Student: Which surface of the target, a bacterial ABM domain-containing protein, does this 80-residue minibinder cover?

The target sequence is: MNNIGLLARIEAKPEYADDIARMLTEALRLAEEEKGTVTWFAFREDATTFGVFDTFENDEDRTEHLRGRIAAALTDAADTMLASAPDIRPVDLLAVKLP

The starting binder is: MKLELLEVEVDYEYDQLILTFEAEDGTIYFVIAKDGGKWARFHSEDNPKVTWFRAKPIDIDNVDDEDIEYYADKLAEALA

Folding the sequences together gives this model.
Amino acid sequence: MNNIGLLARIEAKPEYADDIARMLTEALRLAEEEKGTVTWFAFREDATTFGVFDTFENDEDRTEHLRGRIAAALTDAADTMLASAPDIRPVDLLAVKLP
Amino acid sequence: MKLELLEVEVDYEYDQLILTFEAEDGTIYFVIAKDGGKWARFHSEDNPKVTWFRAKPIDIDNVDDEDIEYYADKLAEALA
């Protein structure tokens, strides 16, 4: 049952914004390797603001994602390319429509 | 706040240290730091909102008591 998720907000430094876009685009492969990650969306809200929304069936799979390679890549990006540490919060899904 | 260290895990697949602590109220916290990284983070088992803080750079091949004490102190400070 797909009823919990994470919502991340990512603010890039202007000079690294395209690098962050590329990093998030390339992270799809990592998300596909994570069996517990049910859906995963990376998006660009404006020139320097990005987000990730992903969903899980249970707390264990969500915790495993937070220990995974995508979170590690965001940590590396925060060292140099982000204006601030990413804002990562849990969400409960109230309604879901998938294809 | 008093914290009990339950586990020290070195994850060589992702080059990171994972510390598991139990707080006085029974809440389980995970503190995660990358090999040589400048940022570390923690979240609890029952509330996965991620909190970021400045890392003490670590060598995952040579984690010592000073590394662990640094992260325990940072978690305790954040929870105070």

Tutor: It covers a mostly helical stretch of the target, from about R62 to D79, and the loop and strand from A85 to P90. All structures and binding effects here are computed, not measured.

Student: What does the binder mutation N47M do?

Tutor: It ranks about the same as the start, which remains the best design so far. Asparagine and methionine both only graze the target's P90 from this loop position, so the more hydrophobic side chain seems to find little to bury.

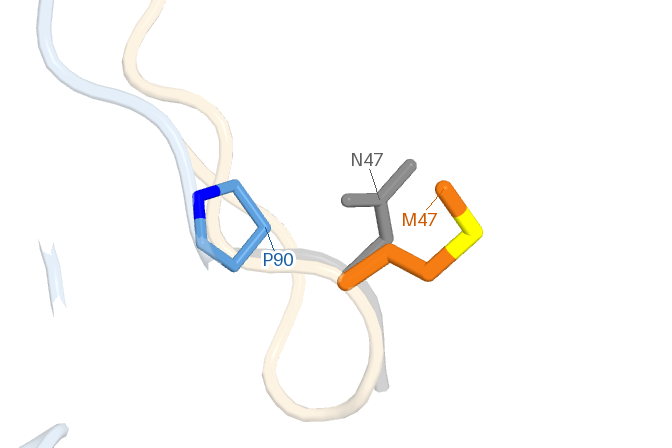
N47M near the target's P90, with the old side chain gray, the new one orange and the target's residues blue. Dashes in these pictures mark polar contacts in a single prediction; the text counts only contacts that most of the models share.

Student: What about R41G+W52A?

Tutor: That variant ranks far worse. On binder strand 4, R41 hydrogen-bonds to the target's T75 and L66 backbone. On strand 5, W52 lies against the target's T75, A85 and P86 and hydrogen-bonds to the P86 backbone. With both large side chains gone, the binder cannot be placed reliably, and neither mutation can be blamed alone.

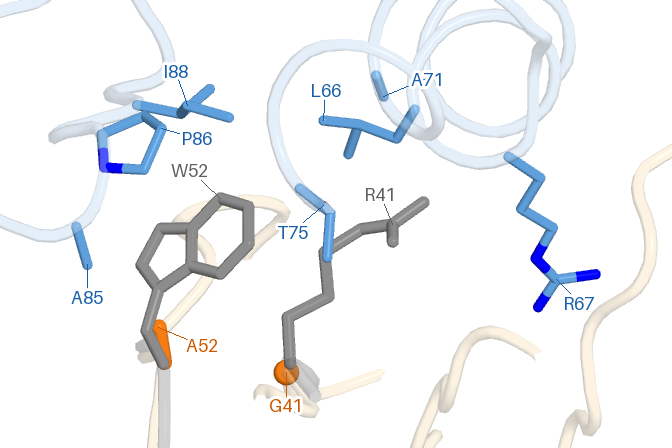
R41G+W52A with target residues including L66, T75, A85 and P86.

Student: How does K49R fare?

Tutor: The ranking hardly moves, so lysine stays. In this binder loop, it rests against the target's R89, another positive residue. Arginine adds a salt bridge to the target's D87 and contact with P90, but it still holds a like charge beside R89, which may limit the benefit.

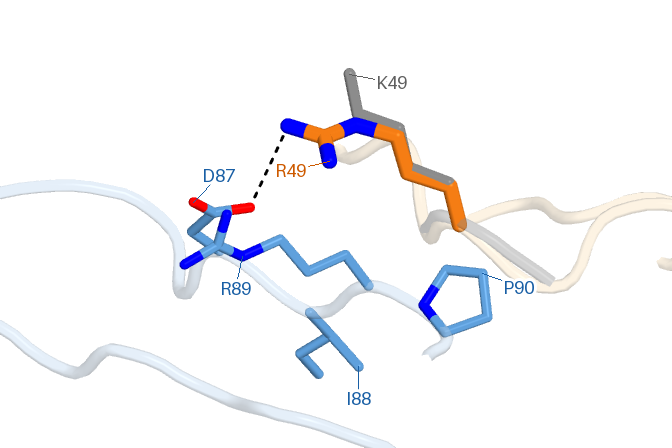
K49R beside the target's D87, I88, R89 and P90.

Student: And F30D?

Tutor: It ranks better and becomes the best design so far. Phenylalanine on strand 3 only brushes the target's T63, whereas aspartate forms a salt bridge with the target's R67, the likely source of the gain. The binder's I32 also takes over from Y14 in packing against R67, and its E45 meets the target's D59.

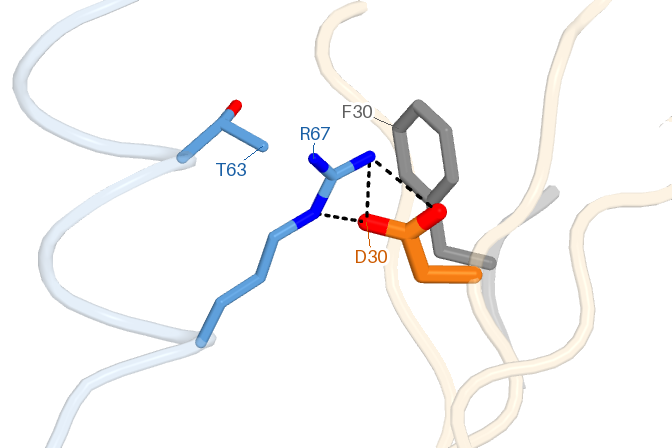
F30D with the target's T63 and R67.

Student: What happens with D30Q at that same position?

Tutor: It is expected to reduce affinity, so D30 stays. Neutral glutamine gives up the salt bridge and only skims the target's T63 and R67. The binder's E9 pairs with R67 instead and Y14 returns to it, apparently without making up the loss. This suggests that the charge at position 30 matters.

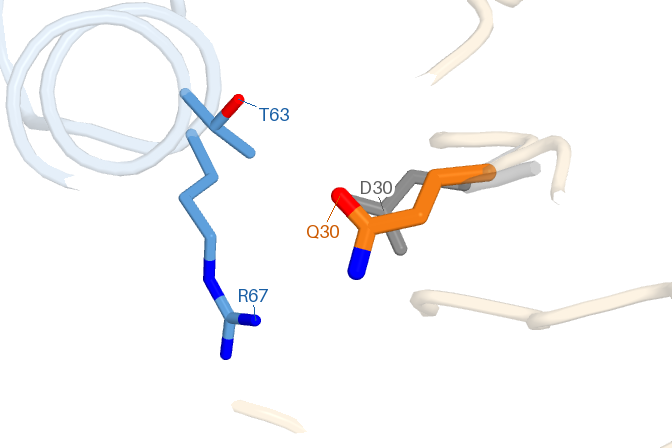
D30Q with the target's T63 and R67.

Student: How does T20E compare?

Tutor: It comes out about level and is not kept. Threonine on strand 2 scarcely reaches the target's R67, while glutamate forms a salt bridge with it. With the binder's D30 already paired there, another acid from this position may add little.

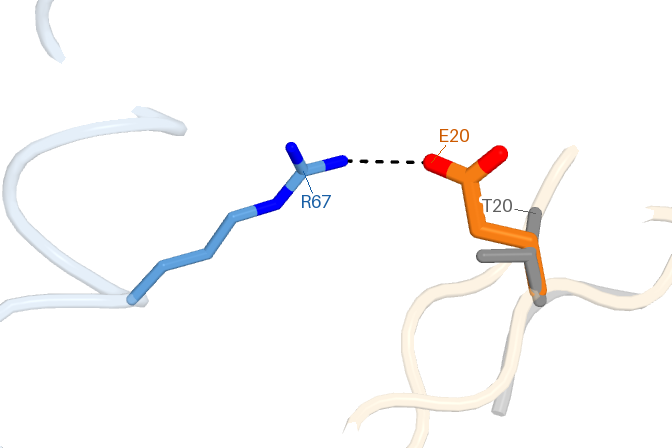
T20E near the target's R67.

Student: What comes of P48G?

Tutor: This variant ranks better and is carried forward. The loop proline presses against the target's R62 and P90, while glycine makes only glancing contacts. Nearby, the binder's E45 leaves the target's D59 for a salt bridge with R67 and a backbone hydrogen bond to T63, and the binder's K49 shifts from the target's R89 to P90. Glycine's flexibility may let the loop settle differently.

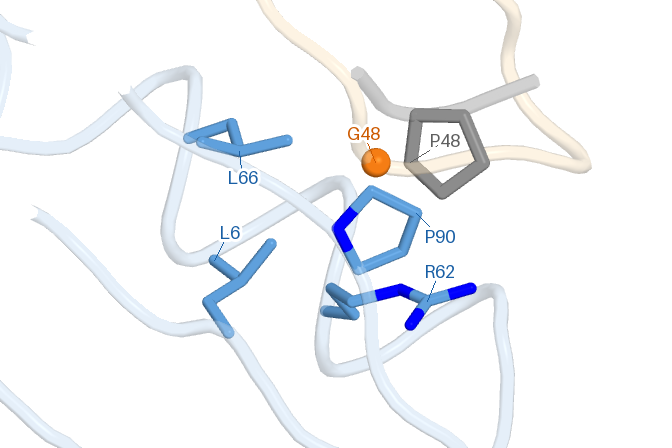
P48G among the target's L6, R62, L66 and P90.

Student: And R41Y?

Tutor: A large loss of affinity is predicted, so arginine stays. Tyrosine keeps the hydrogen bond to the target's L66 backbone but loses the one to T75 and the packing against A71. The binder's I32 also comes off the target's R67. A rigid ring probably cannot match arginine's reach and multiple hydrogen-bond donors.

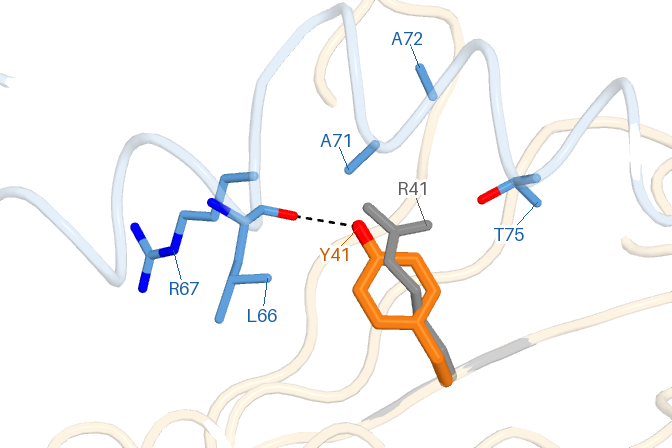
R41Y with the target's L66, R67, A71, A72 and T75.

Student: Where does E45D+V50I land?

Tutor: It ranks far worse and is dropped. The binder's E45 bonds to the target's T63 and R67, while V50 sits against the target's L66 and I88 and pairs with the I88 backbone. With both loop residues changed, no reliable binding arrangement emerges. The shorter acid might fall short, or isoleucine might crowd its site, but the effects cannot be separated.

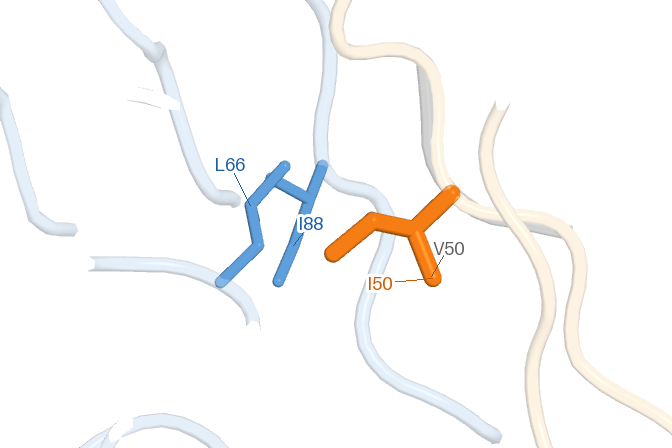
V50I with the target's L66 and I88.

Student: What does N47T do?

Tutor: It ranks far worse, so asparagine remains. Light contact with the target's R62 and P90 gives way to a hydrogen bond from the binder's backbone to R62. The contacts do not explain the drop.

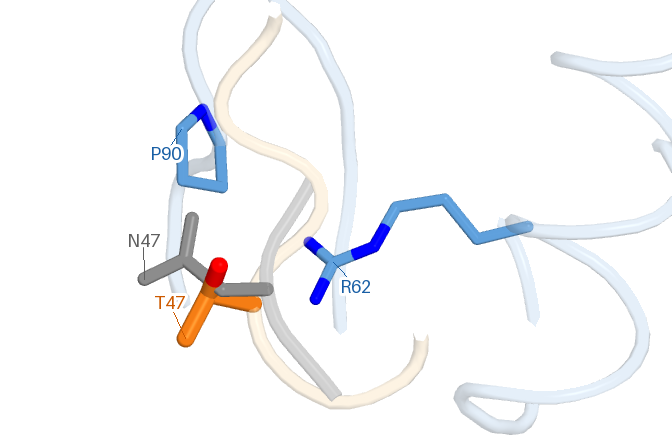
N47T near the target's R62 and P90.

Student: How about H43F?

Tutor: It is expected to enhance affinity and joins the best design so far. Histidine on strand 4 lies against the target's L66, and phenylalanine covers both L66 and T63. The larger, nonpolar ring plausibly suits the leucine and the threonine's methyl group. In the adjoining binder loop, N47 gains a backbone hydrogen bond to the target's R62, while E45 loses its bond to T63.

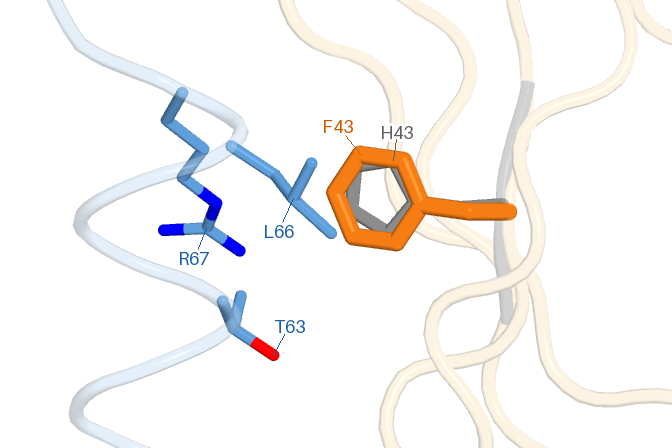
H43F with the target's T63, L66 and R67.

Student: What is the effect of E45K?

Tutor: The variant ranks worse, and glutamate is retained. Glutamate rests on the target's T63 and forms a salt bridge with R67, whereas lysine makes only faint contacts. The binder's N47 also loses its bond to the target's R62. A positive charge is probably a poor match for these arginines.

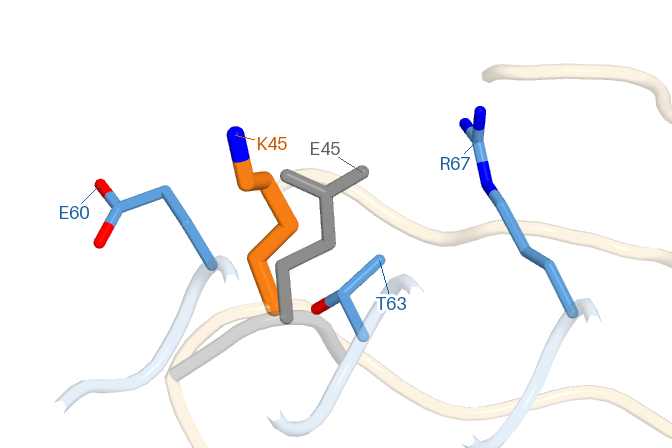
E45K near the target's E60, T63 and R67.

Student: And W52F?

Tutor: There is no clear change in rank, so tryptophan stays. Phenylalanine keeps the packing against the target's T75, A85 and P86 and adds I88, but cannot hydrogen-bond to the P86 backbone. Either that bond contributes little or the new packing offsets its loss.

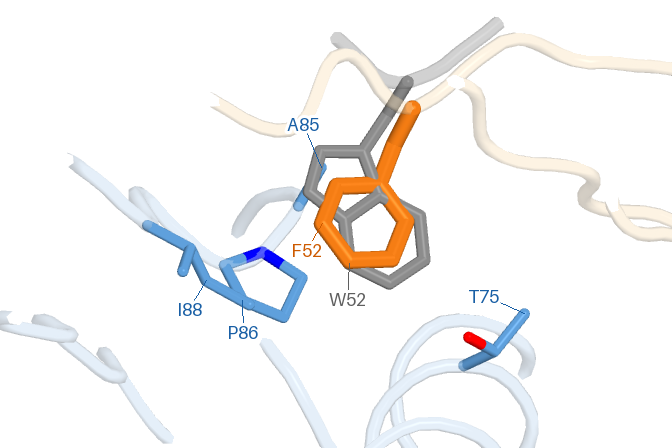
W52F among the target's T75, A85, P86 and I88.

Student: How does V50M turn out?

Tutor: It is expected to reduce affinity and is set aside. Methionine preserves valine's packing and backbone pairing with the target's I88 and also reaches L66, while the binder's W39 loses contact with the target's A85. The cause is unclear, though a longer, flexible side chain may be costlier to hold in place.

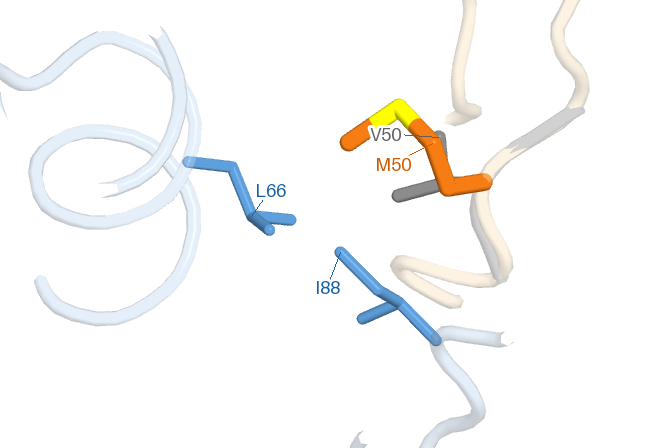
V50M with the target's L66 and I88.

Student: What about Q16A?

Tutor: It ranks worse, so glutamine stays. From strand 2, glutamine hydrogen-bonds to the backbone of the target's R67, while alanine has no polar side chain and makes no lasting contact. A new salt bridge between the binder's E13 and the target's R69 apparently does not compensate.

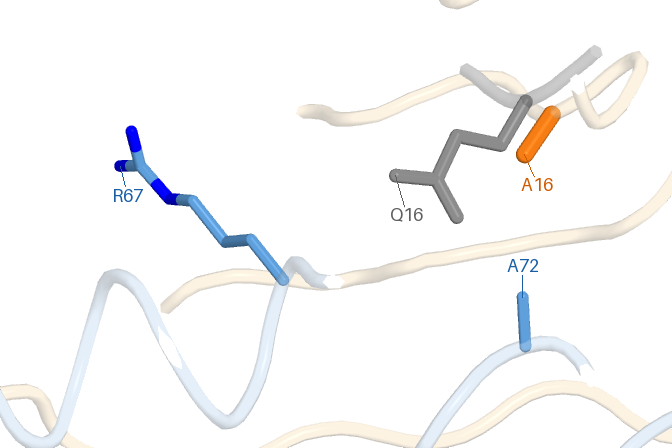
Q16A near the target's R67 and A72.

Student: Where does K38N rank?

Tutor: About level with the best design so far, and it is not adopted. The loop lysine leans on the target's D79. Asparagine keeps that contact and adds hydrogen bonds to D79 through both backbone and side chain, but these may merely replace bonds to water.

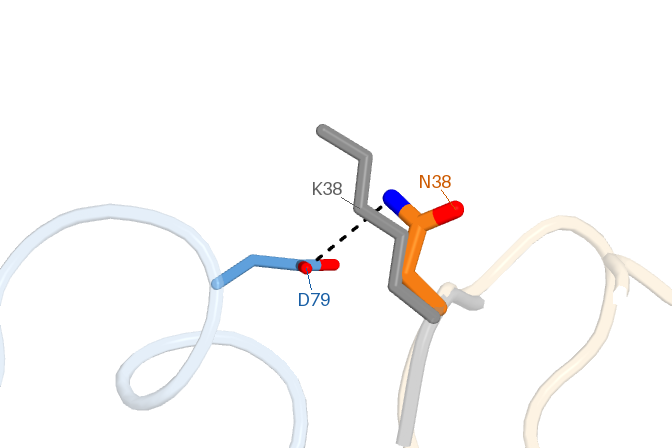
K38N beside the target's D79.

Student: What happens with K34R+W39L?

Tutor: The pair ranks better, and both mutations are kept. On strand 3, arginine retains lysine's salt bridge with the target's D76 and its packing against A72 and T75, though it no longer packs against D76. On strand 4, tryptophan lies across the target's A78, D79 and A85, which leucine only brushes. The binder's K49 also loses its like-charge approach to the target's R89. That might help, but the contacts give no clear explanation, and neither mutation can take the credit alone.

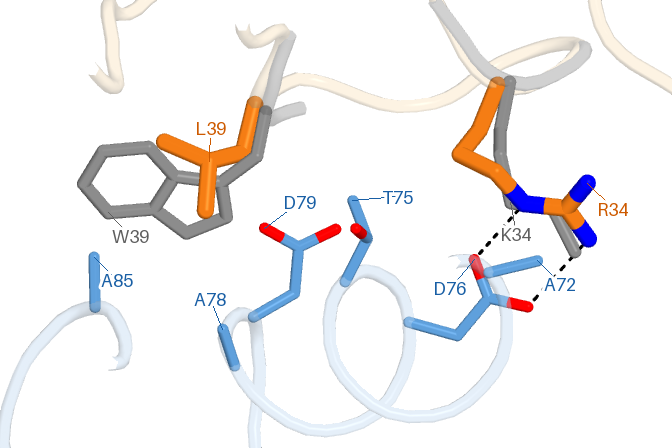
K34R+W39L with the target's A72, T75, D76, A78, D79 and A85.

Student: And N47T+W52F?

Tutor: The ranking is essentially unchanged, so neither is kept. Threonine makes the same backbone hydrogen bond to the target's R62 that asparagine now does. Phenylalanine again trades the hydrogen bond to the target's P86 for contact with I88, and the binder's L39, E45 and V50 gain contacts with the target's T75, R62 and L66, respectively. Since N47T alone ranks far worse in an earlier design, its effect seems to depend on the surrounding sequence.

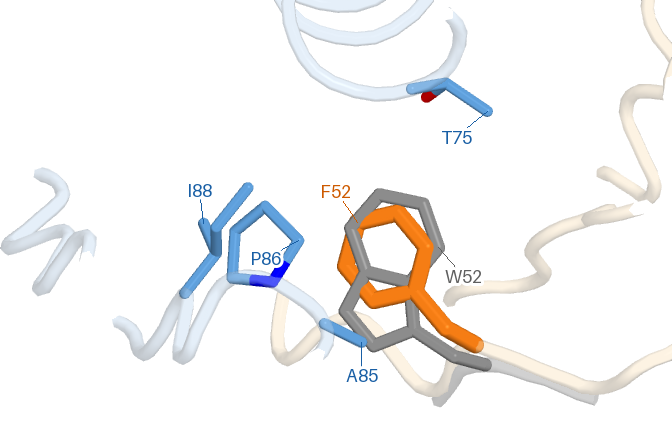
W52F with the target's T75, A85, P86 and I88.

Student: Which design is best overall?

Tutor: The one carrying F30D+K34R+W39L+H43F+P48G. It ranks far better than the start, and its interface is predicted with confidence.

Its sequence is: MKLELLEVEVDYEYDQLILTFEAEDGTIYDVIARDGGKLARFFSEDNGKVTWFRAKPIDIDNVDDEDIEYYADKLAEALA

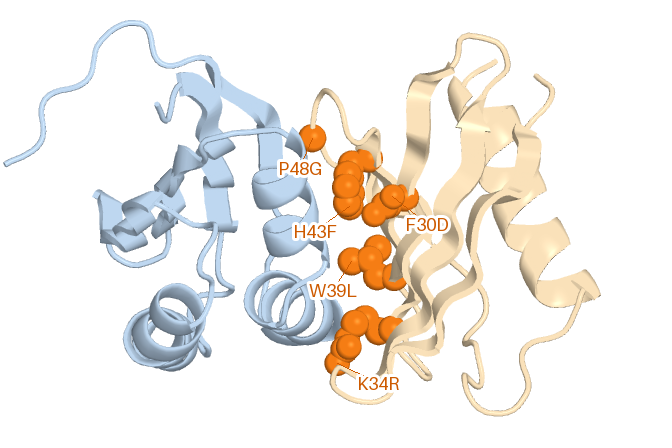
The whole final complex, with the target pale blue, the binder pale orange and the side chains that differ from the start as orange spheres.

Student: So what does this target want from a binder?

Tutor: The predictions favor surrounding the target's R67 with acids at binder positions 30 and 45, a glutamine at 16 to bond to its backbone, and nonpolar packing from I18 and I32. They favor phenylalanine at 43 over the target's T63 and L66, and arginine at 41 to link the target's L66 backbone with T75. Position 52 accepts either tryptophan or phenylalanine against the target's T75, A85 and P86. A compact valine at 50 pairs with the target's I88, glycine is preferred to proline at 48, and arginine at 34 faces the target's D76, favored together with leucine at 39.

They argue against removing or reversing those negative charges, trimming Q16 to alanine, putting tyrosine at 41 or methionine at 50, and making either R41G+W52A or E45D+V50I. Threonine at 47 is a risk that depends on context. Extra salt bridges or hydrogen bonds from binder positions 20, 38 and 49 bring no clear predicted gain, so an added contact does not by itself make a better design.